Designing a nanobody against a bacteriocin immunity protein

How can a binder grip a surface that is part oily and part polar? This site on the bacteriocin immunity protein of Streptococcus gallolyticus pairs nonpolar side chains on helices with a loop whose polar groups must trade water for new hydrogen-bond partners. All structures and binding outcomes here are computed, not measured.

Target: MFFERHHTDDDLVNTISELLMDKTITLTERDLLSRAKQDLQNRKEASNVMHGLKNNLTPLAVRQELSPKLLSFYANLDRYYSRPGKWSYLNLFKR

Starting nanobody: QVQLQESGGGLVQAGSSLRLACAATGSISSFDNLGWYRQAPGKQRGMVAIISNDGVILYADSVKGRFTISRDNAKNTVYLQMNSLKPEDTATYYCHALRRTTVDGEVDRYDYWGQGTQVTVSS

Folding the sequences together gives this model.
């Protein structure tokens, strides 16, 4: 119970690495994702890294400069570092 | 070539609803993104809502919960349902379509804009 597994830095790194393998992402997207991946691998605080990544991606989203996979990733970014009701998941039935 | 035509704007009281439509000459399924932007006098054009070809949707924070973007590929039309309108929503609303090609991080993009439709919300 006290050590229930959450999304880990390794899970975030794997997600970002999968995005980096997509050949349709832009050079700007690749640079931003690579920096975030490196920060996570260097054990920087994941919530700060992901918040920074969101801030850097937001102007691209507004200008519609995000590739399709990055737009999907960006739209779900809050689920990685400020999950609504995360502590309530302990009481949810499986779907 | 691709042409976008907005309709559905008008003058309404605060709290009212409007539905904007944007008809395209050509298949809207061929675009990577469709969206709505708005511009009020003295302000920069700002994003309102985007819908991707995959169905991913993004809203500006100021319209979340009140506005809904949707599309009908068979009619080549994208919609913006605007509920609970506020005077702050007063603007010219522009339909936007984006087609992009990305190869090894290089992006070619083609932007298509409608002429705009006025929405005025009185208090």
């Amino acid at each position: 119970m006290f050590f229930e597994r959450h999304h880990t830095d390794d899970d975030l790194v794997n997600t970002i690495s999968e995005l980096l393998m997509d050949k349709t992402i832009t050079l700007t997207e690749r640079d931003l994702l690579s920096r975030a991946k490196q920060d996570l691998q260097n054990r920087k605080e994941a919530s700060n890294v992901m918040h920074g990544l969101k801030n850097n991606l937001t102007p691209l989203a507004v200008r519609q400069e995000l590739s399709p996979k990055l737009l999907s990733f960006y739209a779900n970014l809050d689920r990685y570092y400020s999950r609504p009701g995360k502590w309530s998941y302990l009481n949810l039935f499986k779907r | 070539q691709v042409q976008l035509q907005e309709s559905g704007g008008g003058l309404v009281q605060a709290g009212s609803s409007l539905r904007l439509a944007c008809a395209a000459t050509g298949s809207i399924s061929s675009f990577d993104n469709l969206g709505w932007y708005r511009q009020a006098p003295g302000k920069q054009r700002g994003m309102v809502a985007i819908i991707s070809n995959d169905g991913v949707i993004l809203y500006a924070d100021s319209v979340k919960g009140r506005f809904t973007i949707s599309r009908d590929n068979a009619k080549n039309t994208v919609y913006l349902q605007m509920n609970s309108l506020k005077p702050e929503d007063t603007a010219t609303y522009y339909c936007h379509a984006l087609r992009r090609t990305t190869v090894d991080g290089e992006v070619d993009r083609y932007d298509y804009w409608g002429q705009g439709t006025q929405v005025t919300v009185s208090s």

Numbering runs sequentially along each chain, not by an antibody scheme. The target's loop spans Q64 to S67. Initially, binder residues N33, Y37 and H96 hydrogen-bond to target Q64, and binder M47 rests against target V62. Each mutant carries replacements in the binder and is compared with the working design, the best so far.

1. What is the likely effect of D32N with T102L? A predicted loss in binding. Neither D32 in CDR1 nor T102 in CDR3 holds a steady contact beforehand, and the mutant cannot be placed reliably, so the contacts leave the loss unexplained. The starting nanobody remains the working design.

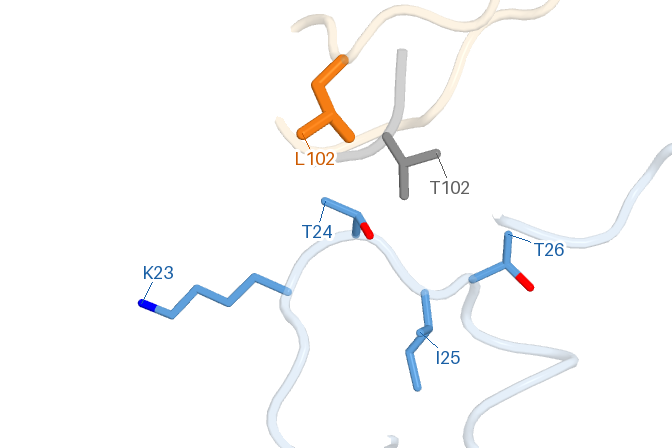
T102L overlaid on the earlier pose near target K23 to T26, with the old side chain gray, the new one orange and target residues blue. The close-ups each come from a single predicted structure, whose polar contacts are dashed; a bond that most other predictions lack is treated as absent in the text.

2. In what direction, if any, would I57N with T102V move predicted binding? It stays about level. I57 in CDR2 only grazes target A75 and T102 has no steady partner, so there may be little to lose, though the mutant's pose is uncertain. Neither replacement is kept.

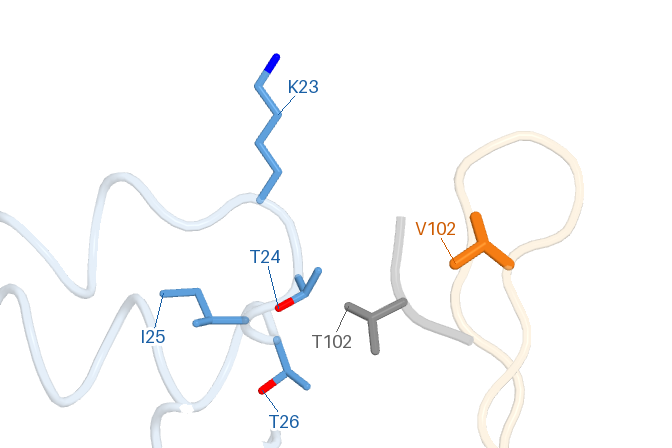
T102V overlaid on the earlier pose near target K23 to T26.

3. Is the mutant with I50F and D104Y predicted to bind worse than the working design? Yes, it is. I50 in CDR2 lies against target Q64, while D104 in CDR3 has no lasting contact. Both become bulky aromatics, but without a dependable pose neither can be singled out. Both are dropped.

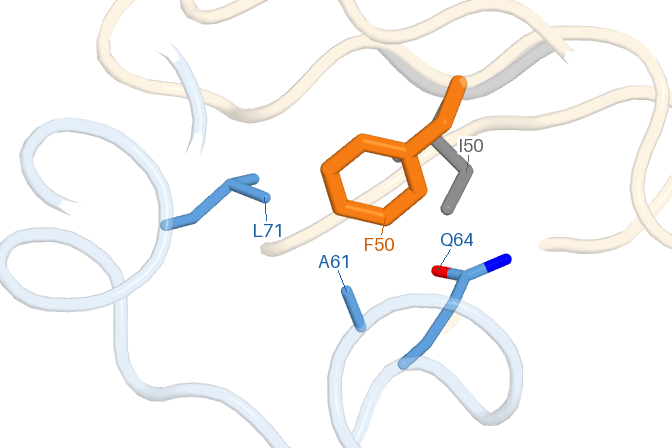
I50F overlaid on the earlier pose near target A61, Q64 and L71.

4. What are R100L and V103P likely to do? They are expected to weaken binding. R100 in CDR3 hydrogen-bonds to the backbone of target Q64 and L66, which a leucine side chain cannot do. V103 has no steady partner, though proline could reshape its loop. No clear pose emerges, and the pair is discarded.

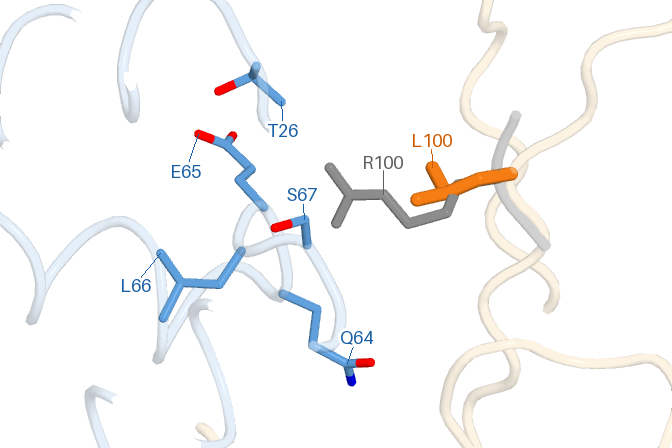
R100L overlaid on the earlier pose near target T26 and Q64 to S67.

5. Which way, if any, would I50Y with D54E shift predicted binding? Sharply upward. Where I50 meets only target Q64, Y50 packs against A61, Q64 and L71 and hydrogen-bonds to the backbone of A61. Position 54, also in CDR2, makes no steady contact either way. Tyrosine is thus the likelier cause, perhaps because its hydroxyl anchors the ring as phenylalanine could not. This mutant becomes the working design.

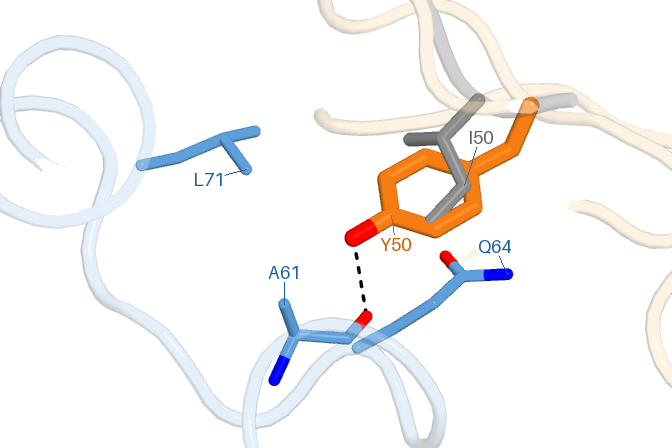
I50Y beside target A61, Q64 and L71.

6. Are V56M and T102I expected to leave a poorer binder than the working design? No, it is predicted to be about equivalent. M56 in CDR2 covers target L71 and S72 just as valine does. T102 by now touches target T24, and isoleucine extends that to T26 and S67, but binder R100 loses its bond to the L66 backbone. These changes may cancel, and neither replacement is kept.

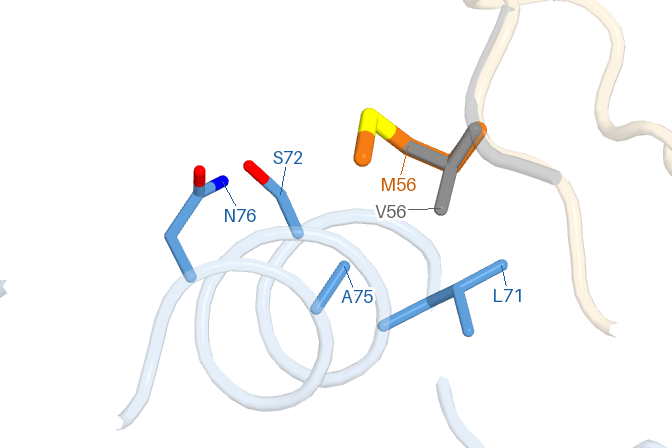
V56M beside target L71, S72, A75 and N76.

7. What is the likely effect of R100F with G105Y? A large loss in computed binding. Phenylalanine cannot make arginine's bonds to the backbone of target Q64 and L66. Tyrosine adds bulk where G105 in CDR3 just brushes target I25, T26 and L27. Either could explain why the mutant finds no convincing pose, and it is set aside.

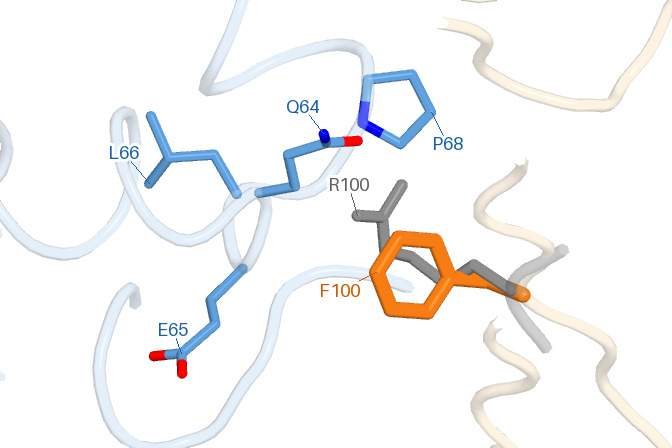
R100F overlaid on the earlier pose near target Q64, E65, L66 and P68.

8. Where would Y50E with G105K take predicted binding? Far downward. Glutamate removes the ring lying on target A61, Q64 and L71, and normally cannot donate a hydrogen bond to a backbone carbonyl. Lysine replaces a flexible glycine at the interface's edge. With the pose unresolved, blame cannot be divided. The working design stands.

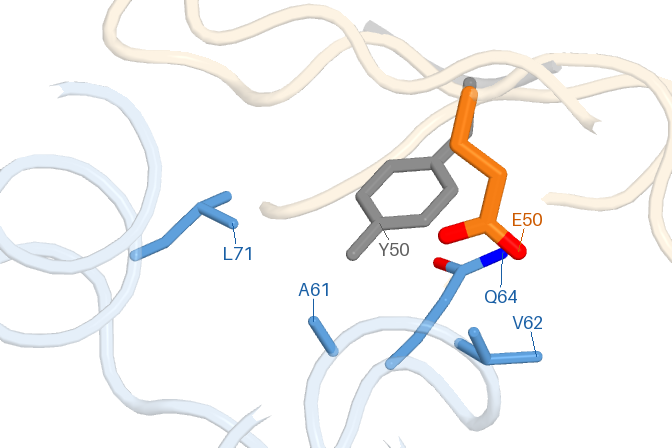
Y50E overlaid on the earlier pose near target A61, V62, Q64 and L71.

9. Is the mutant with T102L and R109Y expected to bind worse? Yes, far worse. T102 rests on target T24, and R109 in CDR3 hydrogen-bonds to the backbone of target R63 and Q64. The mutant has no trustworthy pose. Losing arginine's several donor groups plausibly matters, although T102L also appears in an earlier mutant with a predicted loss. Both are rejected.

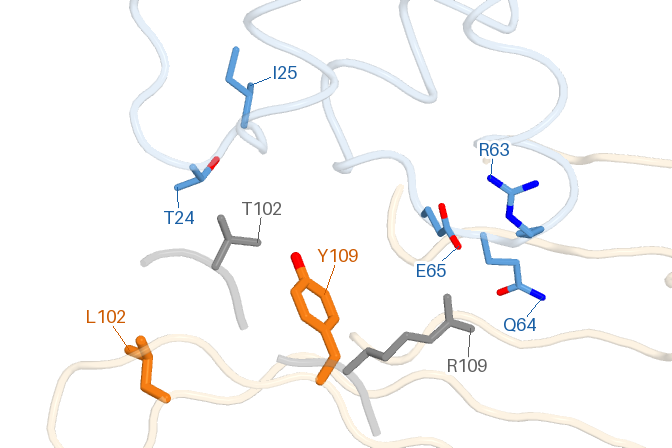
R109Y and T102L overlaid on the earlier pose near target T24, I25 and R63 to E65.

10. What is likely to follow from N33S with R109N? The model predicts a large drop in binding. In CDR1, S33 loses asparagine's hydrogen bond to target Q64. N109 bonds to the backbone of target I25 instead of R63 and Q64, the pose shifts, and binder V56 leaves target S72. Both new side chains are polar, but they may be too short for the original partners. Neither is kept.

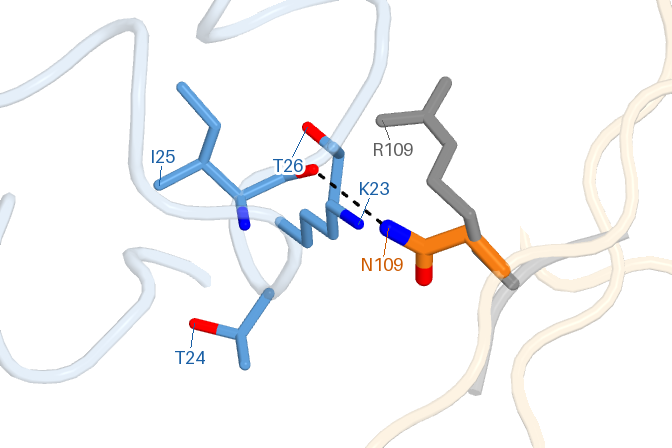
R109N near target K23 to T26, with the old binder overlaid on the new pose.

11. In what direction, if any, would R100Y with V107I move predicted binding? Steeply downward. V107 in CDR3 sits against target T26, and isoleucine enlarges it only modestly. The mutant's placement is uncertain, but suspicion falls on R100: leucine, phenylalanine and tyrosine there all accompany losses, perhaps because none reproduces its bonds to the target's loop. The pair is dropped.

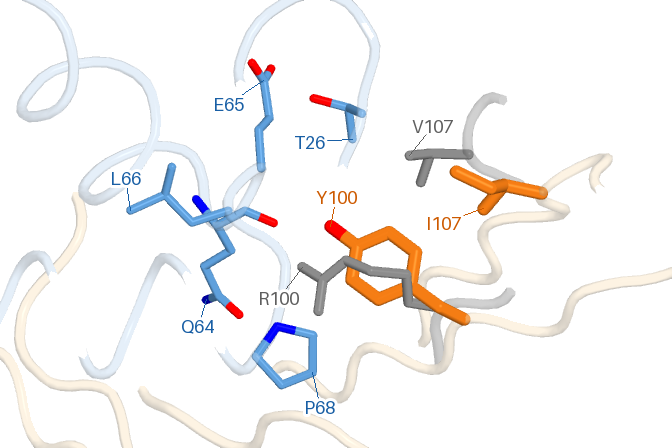
R100Y and V107I overlaid on the earlier pose near target T26, Q64 to L66 and P68.

12. Is the mutant with L34V and L58I expected to bind worse than the working design? No, it is predicted to bind better. In CDR2, L58 packs against target A61 and Y74, whereas I58 meets L71 and Y74, so its different branching may suit this nonpolar patch. Position 34 in CDR1 has no steady contact before or after, though it could act indirectly. Both replacements enter the working design.

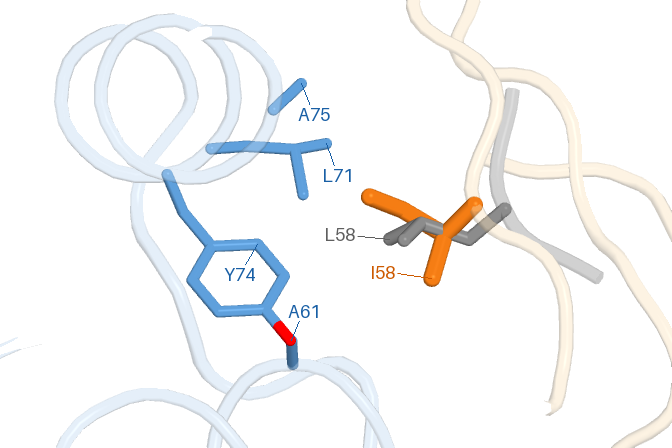
L58I beside target A61, L71, Y74 and A75.

13. What is the likely effect of N33L with V56W? A severe loss in modelled binding. Leucine cannot keep the hydrogen bond from N33 to target Q64. Tryptophan may be too broad for the spot on target L71 and S72 that accepts valine or methionine. No reliable pose separates these possibilities, and the mutant is discarded.

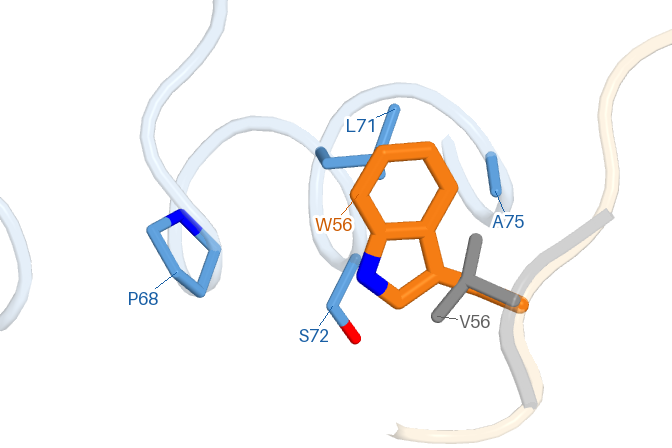
V56W overlaid on the earlier pose near target P68, L71, S72 and A75.

14. Which way, if any, would D32N with I57E push predicted binding? Neither way to speak of. Both positions lack steady target contacts before and after, which probably explains why they tolerate changes in charge. The working design stays as it is.

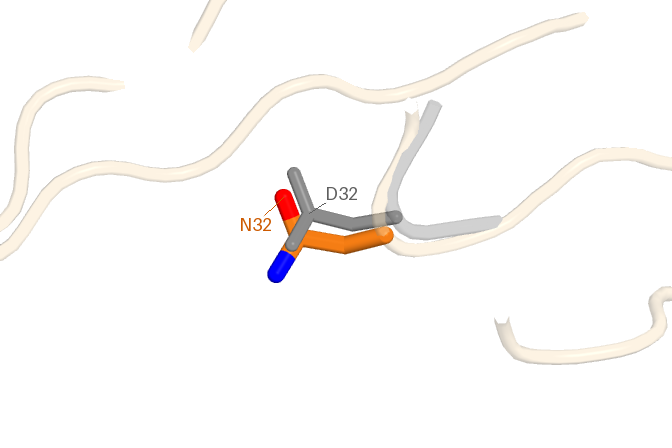
D32N, with no target residue close enough to be drawn.

15. Is the mutant with I58N and R109E predicted to bind worse? Yes, by a wide margin. Asparagine puts a polar amide where I58 touches target L71 and Y74. Glutamate reverses the charge of R109 and cannot donate its hydrogen bond, now to the target R63 backbone alone. Both could hurt, but the pose is undetermined. Neither is adopted.

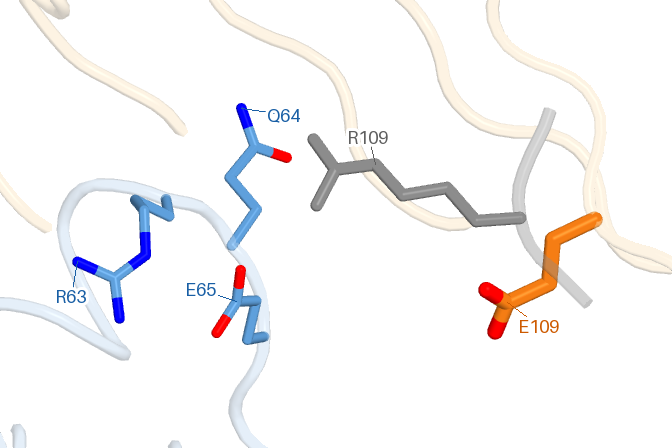
R109E overlaid on the earlier pose near target R63, Q64 and E65.

16. What are Y50I and S52T likely to do? They are predicted to weaken binding greatly. I50 retains packing on target Q64 but gives up L71 and A61, including the backbone bond, and binder V56 also loses L71. Position 52 in CDR2 only skims L71 as either residue. This mirrors the earlier gain and supports tyrosine as its source. Y50 and S52 stay.

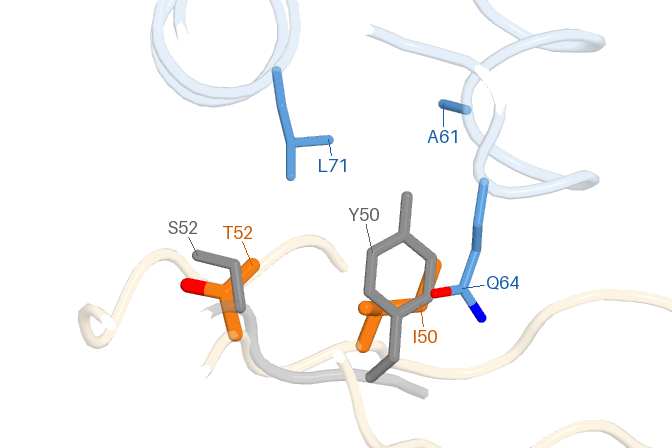
Y50I and S52T beside target A61, Q64 and L71.

17. Where would V56P with R109S take predicted binding? Far downward. Proline may distort CDR2 where V56 lies on target L71 and S72, and serine is probably too short to reach the target R63 backbone. The mutant has no well-defined pose and is dropped.

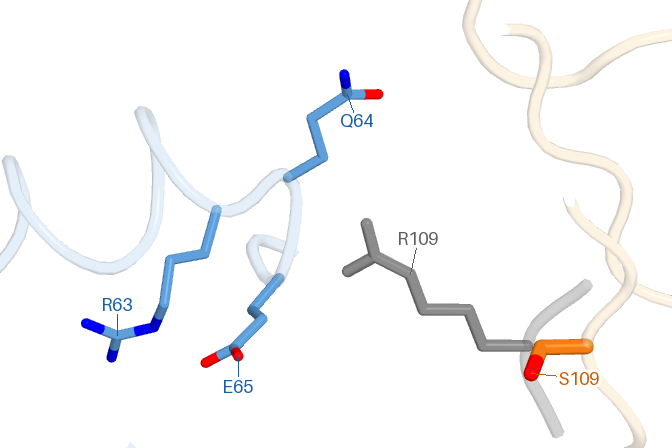
R109S overlaid on the earlier pose near target R63, Q64 and E65.

The best design overall comes from mutant 12 and carries L34V, I50Y, D54E and L58I. It is predicted to bind far better than the start, with moderate confidence in its modelled interface.

Final nanobody: QVQLQESGGGLVQAGSSLRLACAATGSISSFDNVGWYRQAPGKQRGMVAYISNEGVIIYADSVKGRFTISRDNAKNTVYLQMNSLKPEDTATYYCHALRRTTVDGEVDRYDYWGQGTQVTVSS

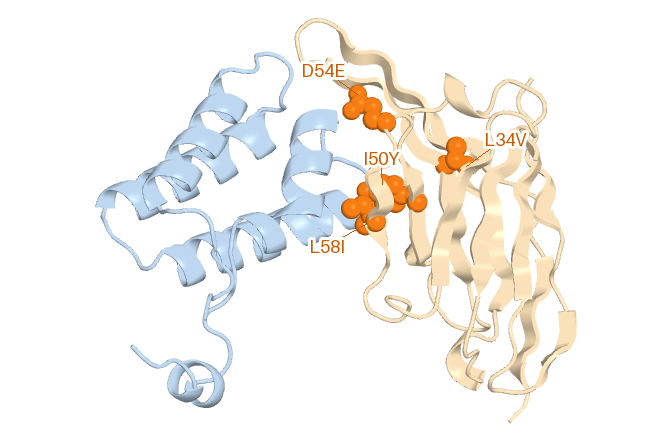
The final complex, with the target pale blue, the binder pale orange and side chains that differ from the start as orange spheres.

So what does this target want? The predictions favor polar partners around target Q64, supplied by binder N33 and framework Y37, with H96 from CDR3. They favor tyrosine at binder position 50, where a ring covers target A61, Q64 and L71 while the residue bonds to the A61 backbone. Beside it, medium-sized nonpolar side chains suit the helices: M47 on target V62, valine or methionine at 56 on L71 and S72, and I58 on L71 and Y74.

They also favor a long hydrogen-bond donor, arginine, at binder position 109 for the target R63 backbone. R100 appears worth keeping too, although its early bonds are not among the final contacts. The choices to avoid are replacing those arginines or N33, putting isoleucine, phenylalanine or glutamate at 50, tryptophan or proline at 56, or asparagine at 58. Because replacements always come in pairs, each of these preferences remains an inference.